# Reshaping a minibinder against a GNAT acetyltransferase from Priestia

The target was a GNAT-family acetyltransferase from Priestia, or possibly one domain of it: MRVYLSPLQKKDASKVFAYWSDEEVTRYMNIEPFTTLYQAESMIALLQSLTKEGKATRYAIRLKTSDEIIGTCGLNRIDYVKKQAEIGYDLGKPFWKKGLMTEALCLLLEKAFEEFHIQEIEAKVDPNNKDSITLLKKFSFQLEEAYESDDCTCLYTVNKEKVSAILSGRSKGKK

The starting binder had 78 residues: NNSEEQLAFYLQLALNMLRRLMKHQARLMKALEDDKSTEKEKERALKEYERAREELEGVLKFMEKKIEKMKEEEKKKQ

This is the structural model for those sequences.
């Protein structure tokens, strides 16, 4: 495992700005590309507040070798009654296609199940985002065909039971 | 100065969230009015509307807290 998850901090703003000012990185996110460092600082402050209130979480994805932030992931929404959460994730462009997000998602899903007691995970993805769909399928996410959206977003879901066997196998095999 | 720029950024986020909420509201109304819509489709549309509303409320509540702190700081200087 080359990555770990930690709280997003104000000092991460420069790197977050570098990644989230790139239109290719933000293409499938619900934000406009940032044009100032100040927007990154403001977003981190908001995300920290939402995490403190327990309504959402957003973690920094860091390399173990350098502690460098390479992206973010988290629970965009947590429904404690239904034990459901929606995940979101992004990775800085230099770190694409290296299997790093697969490793981060393993850690995020373990947190969702063990720390937040979630039973079902949802992900909304643009059908043109083939890399994201491929990633979700590695964790046995399935397309909800009954989901309709005006913005052409697809809904993928997975239950804890289906993904827990995969997470245990990945931890033991560690390839 | 920094506080004003922060509030402007959060307001811009809230405006974008409002646009998405209005889109989900329109979709919900369509599902409720369409005789061919299933109960599962209606429930999903309602859930997405409520999610969008809650996201907007979260940002607005965070902004209110920021504004209250600014008012308290100004009051202490008097």

The binder laid two helices across the site. One end of the site was a target helix running through Tyr38, Ser42, Met43, Leu46 and Glu53. The other comprised strands bearing Arg77, Glu122 and Lys124, and an acidic loop around Tyr147. All structures and binding effects here were computed rather than measured, and would need checking by experiment.

Each trial began from the parent sequence, meaning the best design up to that point, and mutations were kept only where stated.

## Target Tyr38 and the Tyr147 loop

The first trial was Glu5Met, in binder helix 1, where the glutamate rested against target Tyr38. The modelled complex was far looser than with the parent sequence. No reliable binding pose emerged. Methionine can pack against an aromatic ring too, so the original contact did not explain such a loss.

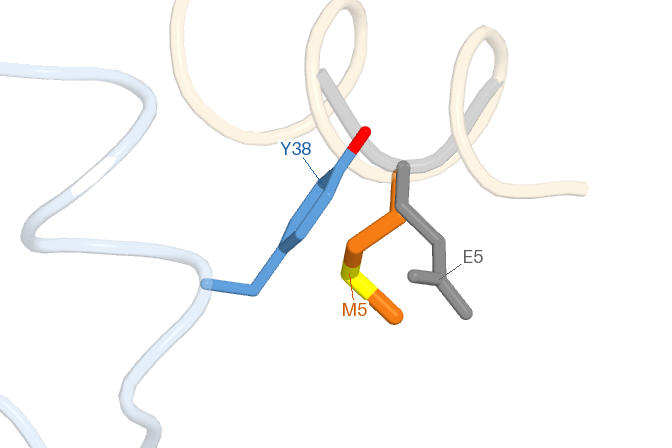
Glu5Met near target Tyr38, overlaid on the earlier design's pose, with the old side chain gray, the new one orange and target residues blue. Here and below, any dashes link polar atoms that lie close in one sampled model; some don't hold up in repeat predictions, and the text doesn't count them.

Arg44Leu, in helix 2, replaced an arginine that paired with target Glu122 and leaned on Tyr147. The predicted grip tightened, and this became the parent sequence. Leu44 nestled against target Glu144, Ala146 and Tyr147, while binder Lys40 also reached Ala146. Nonpolar packing on this patch was apparently worth more than the salt bridge.

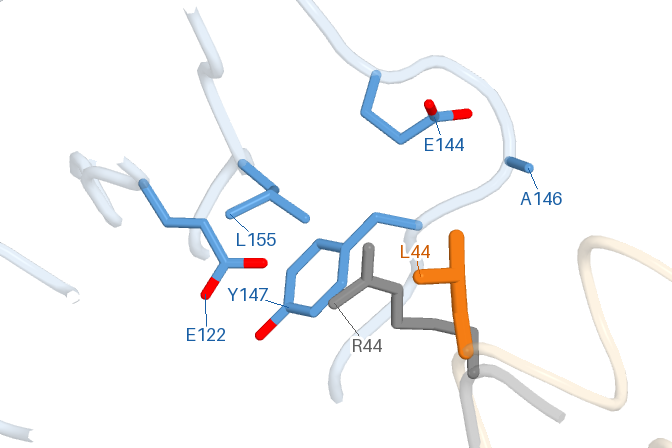
Arg44Leu with target Glu122, Glu144, Ala146, Tyr147 and Leu155.

Leu44Glu then put an acid against those same loop residues. Following this mutation, the binder was expected to bind much more weakly. Glu44 only grazed target Tyr147 and Leu155, and binder Lys40 left Ala146. A carboxylate was probably costly to bury here, especially beside target Glu144.

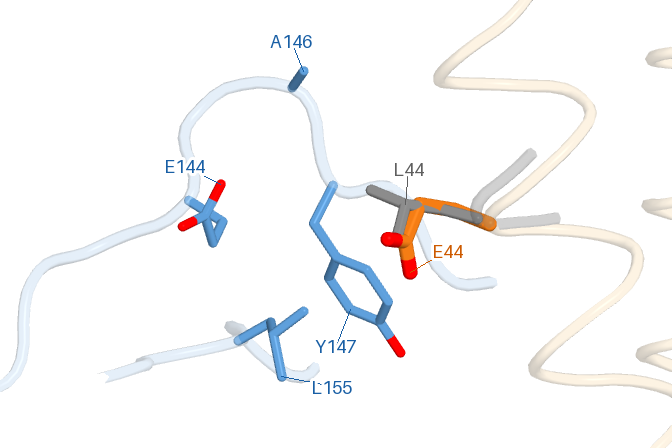
Leu44Glu with target Glu144, Ala146, Tyr147 and Leu155.

## The polar contacts of helix 2

Lys65Arg altered the binder's salt-bridge partner for target Glu53. Our model suggested essentially no effect on recognition. Arginine kept the bridge and added a hydrogen bond to target Ser49, so either basic residue seemed adequate.

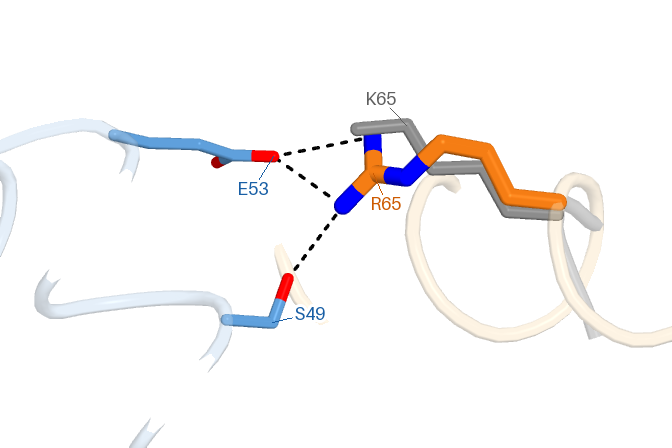
Lys65Arg with target Ser49 and Glu53.

Arg51Asn changed a residue that bridged to target Glu122 while pressing against the similarly charged Arg77. Carrying it, the binder formed a stronger predicted interaction, and the variant became the parent sequence. Asn51 packed against Arg77 and hydrogen-bonded to it, and binder Lys40 gained a salt bridge to target Glu144. Replacing repulsion with a neutral polar contact plausibly outweighed the lost ion pair.

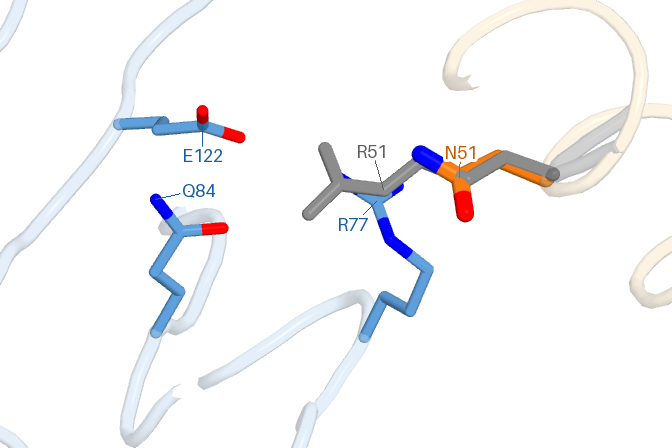
Arg51Asn with target Arg77, Gln84 and Glu122.

## Contacts along both helices

Arg27His, in helix 1, removed an arginine that lay on target Glu148 and formed salt bridges with it and Asp150. Computed binding resembled that of the parent sequence. Histidine still packed on Glu148 and hydrogen-bonded to its backbone, which may have compensated for the bridges.

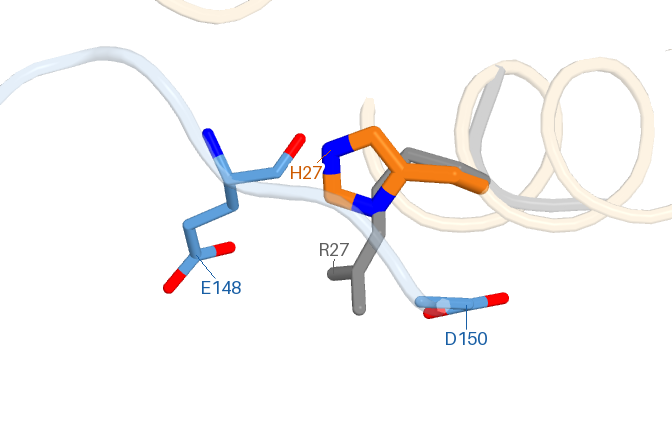
Arg27His with target Glu148 and Asp150.

The next trial combined Arg20Glu/Arg27His/Leu44Gln/Lys65Gly. Binder Arg20 had brushed target Asn30, Arg27 and Leu44 had held the acidic loop, and Lys65 had paired with Glu53. The complex was predicted to be far looser, and it had no dependable pose. Arg27His had been tolerated alone. Lost nonpolar packing at 44, a reversed charge at 20 or a helix-weakening glycine at 65 could each have contributed.

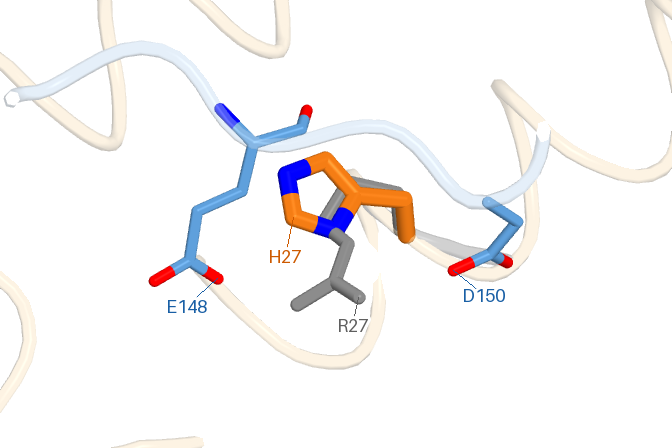
Arg27His from the combined variant, overlaid on the earlier design's pose, with target Glu148 and Asp150.

Glu5Trp/Lys40Asn/Asn51Tyr/Phe62Gly also spanned the interface. In the parent sequence, Glu5 touched target Tyr38, Lys40 met Glu144 and Ala146, Asn51 engaged Arg77, and Phe62 covered Ala45, Leu46 and Ser49. The modelled grip loosened drastically, and the binder could not be placed with confidence. Removing the Phe62 ring was a plausible cause, but position 5 had already proved sensitive, and the effects could not be separated.

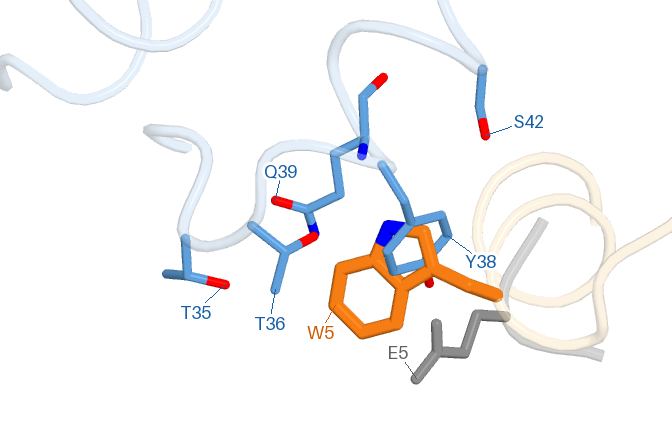
Glu5Trp from the combined variant, overlaid on the earlier design's pose, with target Thr35, Thr36, Tyr38, Gln39 and Ser42.

Glu48Asp shortened a helix 2 acid that paired with target Lys124 and packed on Tyr147. The binder was expected to bind about as strongly as before. Asp48 kept both contacts and hydrogen-bonded to Tyr147, although binder Arg27 and Lys40 lost their salt bridges. Either acid could apparently reach the lysine.

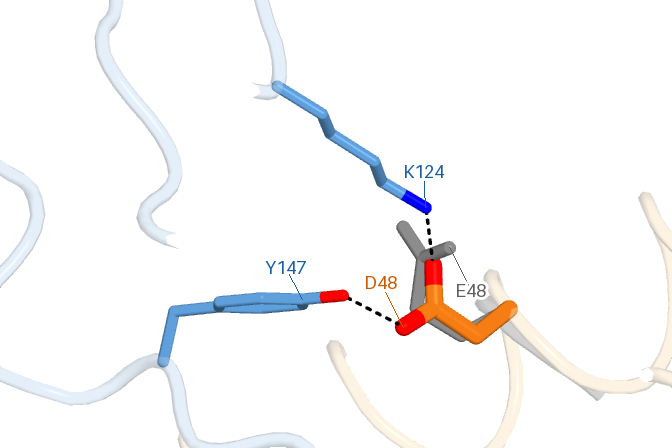
Glu48Asp with target Lys124 and Tyr147.

## The binder's N-terminal end

Asn2Glu lay in the binder's opening loop, where the asparagine had no persistent target contact in the parent sequence. Our model indicated that recognition was about unchanged. Glu2 lay against target Tyr38, but a contact from a presumably mobile terminus seemed to add little.

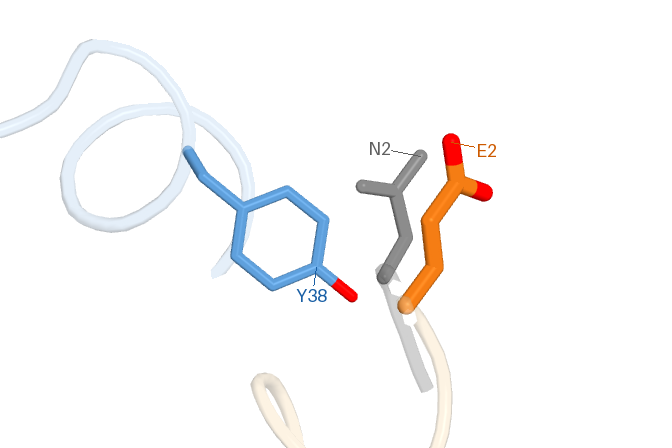
Asn2Glu with target Tyr38.

Gln6Phe replaced a helix 1 residue that only skimmed target Tyr38 and Ser42. The computed interaction was weaker than that of the parent sequence. Phe6 packed on Tyr38, and binder Arg20 settled against target Asn30. These added contacts did not account for the decline, though the rigid ring may have fitted this edge awkwardly.

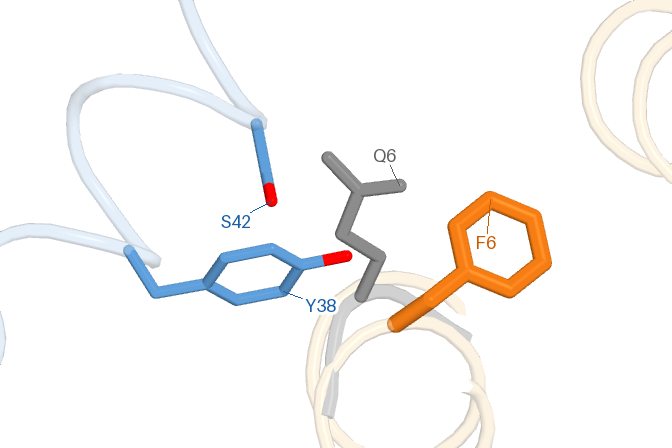
Gln6Phe with target Tyr38 and Ser42.

## Helix 1 and the acidic loop

His24Lys changed a binder residue in glancing contact with target Tyr147. Predicted binding was on a par with the parent sequence. Lys24 formed a salt bridge with target Asp150, but binder Arg27 lost its own bridge to that residue, and the new charge sat near target Lys124. One ion pair seemed simply to have replaced another.

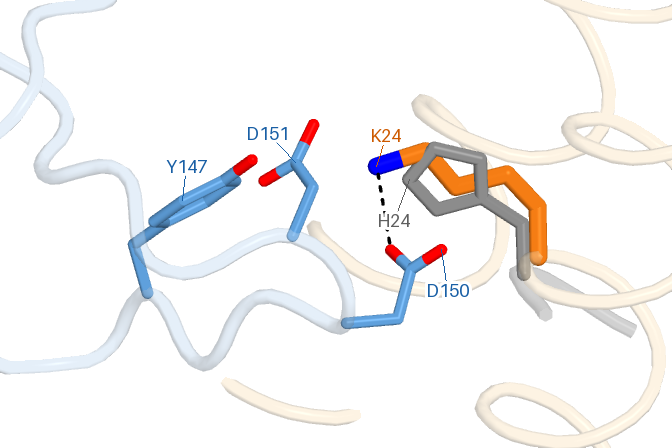
His24Lys with target Tyr147, Asp150 and Asp151.

Arg27Ser cut back the arginine that bridged to target Glu148 and Asp150. The modelled complex was about as tight as before. Serine hydrogen-bonded to Asp150 and its backbone, binder Lys30 took over the salt bridge, and binder Lys23 touched target Asp151. Neighbouring lysines could apparently cover for the arginine.

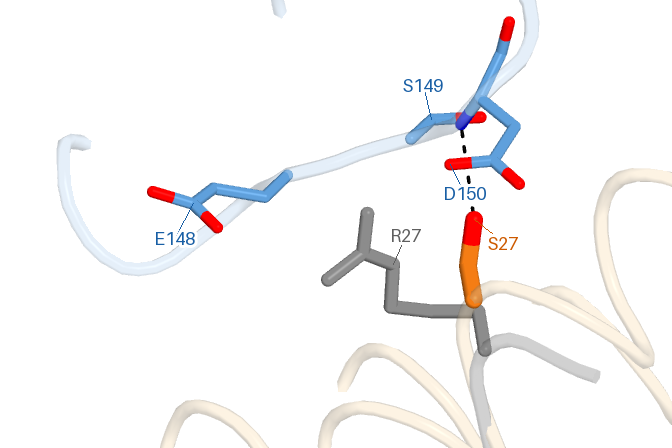
Arg27Ser with target Glu148, Ser149 and Asp150.

Asn16Lys/His24Asp/Arg27His/Gly58Asn came next. Binder Asn16 had no stable partner, His24 grazed target Tyr147, Arg27 paired with Glu148 and Asp150, and Gly58, in helix 2, scarcely reached Lys55. The predicted grip tightened, and all four mutations entered the parent sequence.

Lys16 brushed target Asn30, Ile31 and Glu32, Asp24 made no lasting contact, and His27 lay on Glu148. Asn58 packed against target Leu50 and Lys55. Binder Arg20 gained a bridge to Asp151, while Leu13 left Met43 and Lys40 lost its bridge to Glu144. Filling the space beside the former glycine may have helped, as may the new Arg20 pairing, but no single mutation could be credited.

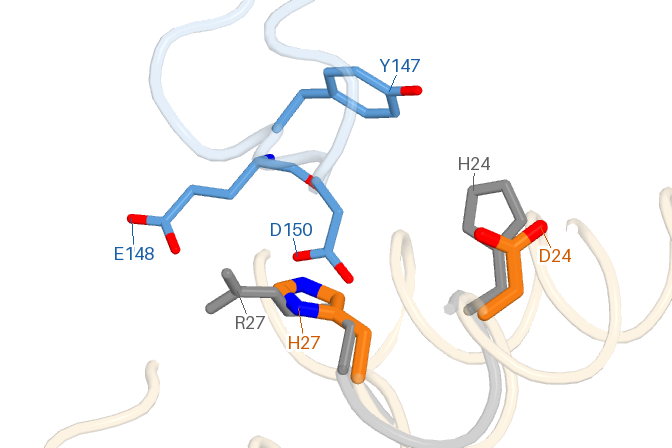
Arg27His and His24Asp with target Tyr147, Glu148 and Asp150.

Lys23Arg altered a binder residue that just reached target Asp150. Following this mutation, computed binding was much the same. Arg23 packed on Asp150 and paired with Asp151, but binder Arg20 lost that partner, which again suggested an even exchange.

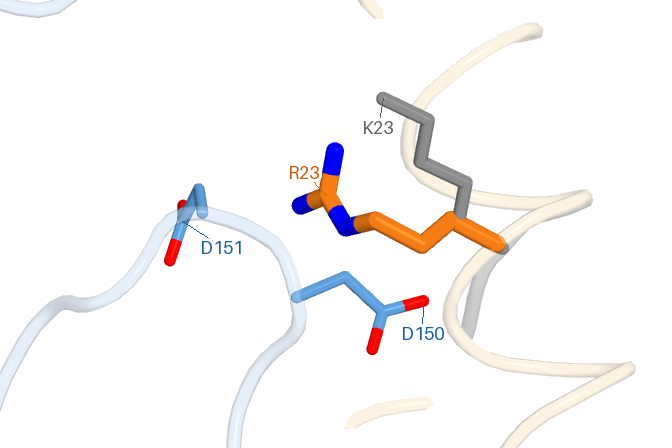
Lys23Arg with target Asp150 and Asp151.

## The target helix and the loop's packing face

Gln6Lys revisited the binder glutamine, now lightly touching target Ser42. Our model suggested no appreciable change in recognition. Lys6 packed on target Tyr38 and formed a salt bridge with target Glu41. As with phenylalanine, extra contact here brought no gain, although the flexible, charged chain was better tolerated.

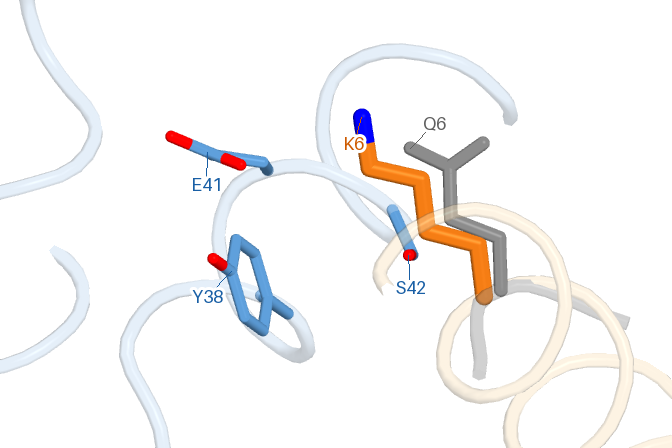
Gln6Lys with target Tyr38, Glu41 and Ser42.

Lys40Arg/Glu41Met/Leu44Phe/Phe62Leu lay entirely in helix 2. Binder Lys40 and Glu41 had rested on target Ala146, the latter close to the like charge of Glu148. Leu44 had covered Glu144, Ala146 and Tyr147, and Phe62 had covered Ala45, Leu46 and Ser49. The predicted interaction was weaker than that of the parent sequence.

Arg40 bridged to target Glu144, Met41 stayed on Ala146, and Phe44 extended to Leu155, but Leu62 retained only Leu46. Reduced coverage of the target helix or crowding at 44 might have outweighed the gains, though neither was tested alone.

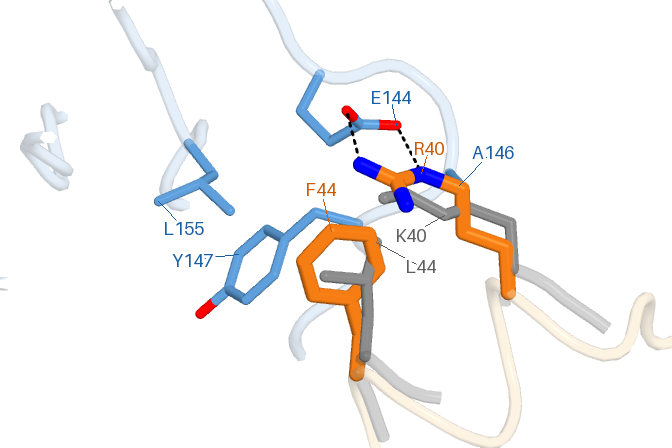
Leu44Phe and Lys40Arg with target Glu144, Ala146, Tyr147 and Leu155.

Phe9Asp replaced the helix 1 ring that sat among target Phe34, Gln39, Ser42 and Met43. Computed binding fell far behind that of the parent sequence. No trustworthy pose remained. A short, charged side chain presumably could neither fill this partly hydrophobic surface nor shed its water cheaply.

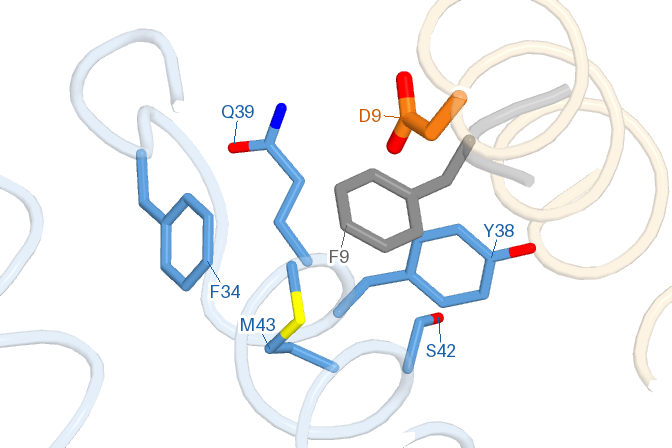
Phe9Asp overlaid on the earlier design's pose, with target Phe34, Tyr38, Gln39, Ser42 and Met43.

## The resulting interface

The best design carried Asn16Lys/His24Asp/Arg27His/Arg44Leu/Arg51Asn/Gly58Asn: NNSEEQLAFYLQLALKMLRRLMKDQAHLMKALEDDKSTEKEKELALKEYENAREELENVLKFMEKKIEKMKEEEKKKQ

It was predicted to bind far better than the starting design, with a confidently modelled interface.

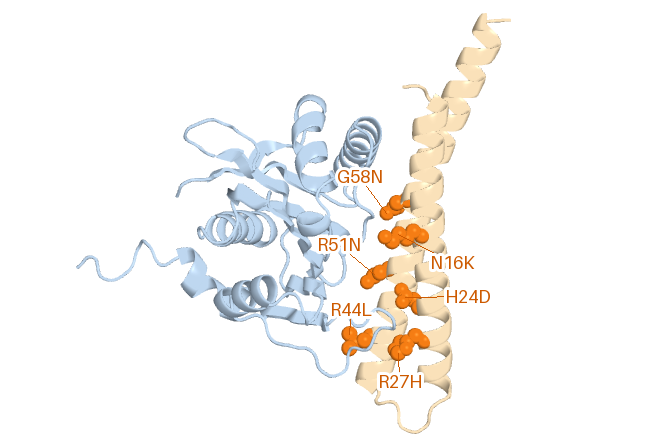
The final complex, with the target pale blue, the binder pale orange and side chains that differ from the start as orange spheres.

The predictions favored nonpolar packing at both ends of the site. Binder Phe9 belonged against target Phe34 and Met43, and Leu44 against Ala146 and Tyr147. Phe62 over target Leu46 also looked worth keeping, although it was only changed in combination.

Between these anchors, the models favored neutral, polar Asn51 beside target Arg77. Binder Lys47 stayed paired with target Glu122, either acid served at 48 opposite Lys124, and either lysine or arginine served at 65 opposite Glu53. Asn58 against target Leu50 and Lys55 came with an improved combination, but its own contribution remained uncertain.

The predictions argued against acids at binder positions 9 and 44, arginine at 51, phenylalanine at 6 and methionine in place of Glu5. Rearranging salt bridges to target Glu148, Asp150 and Asp151 through single mutations made little computed difference.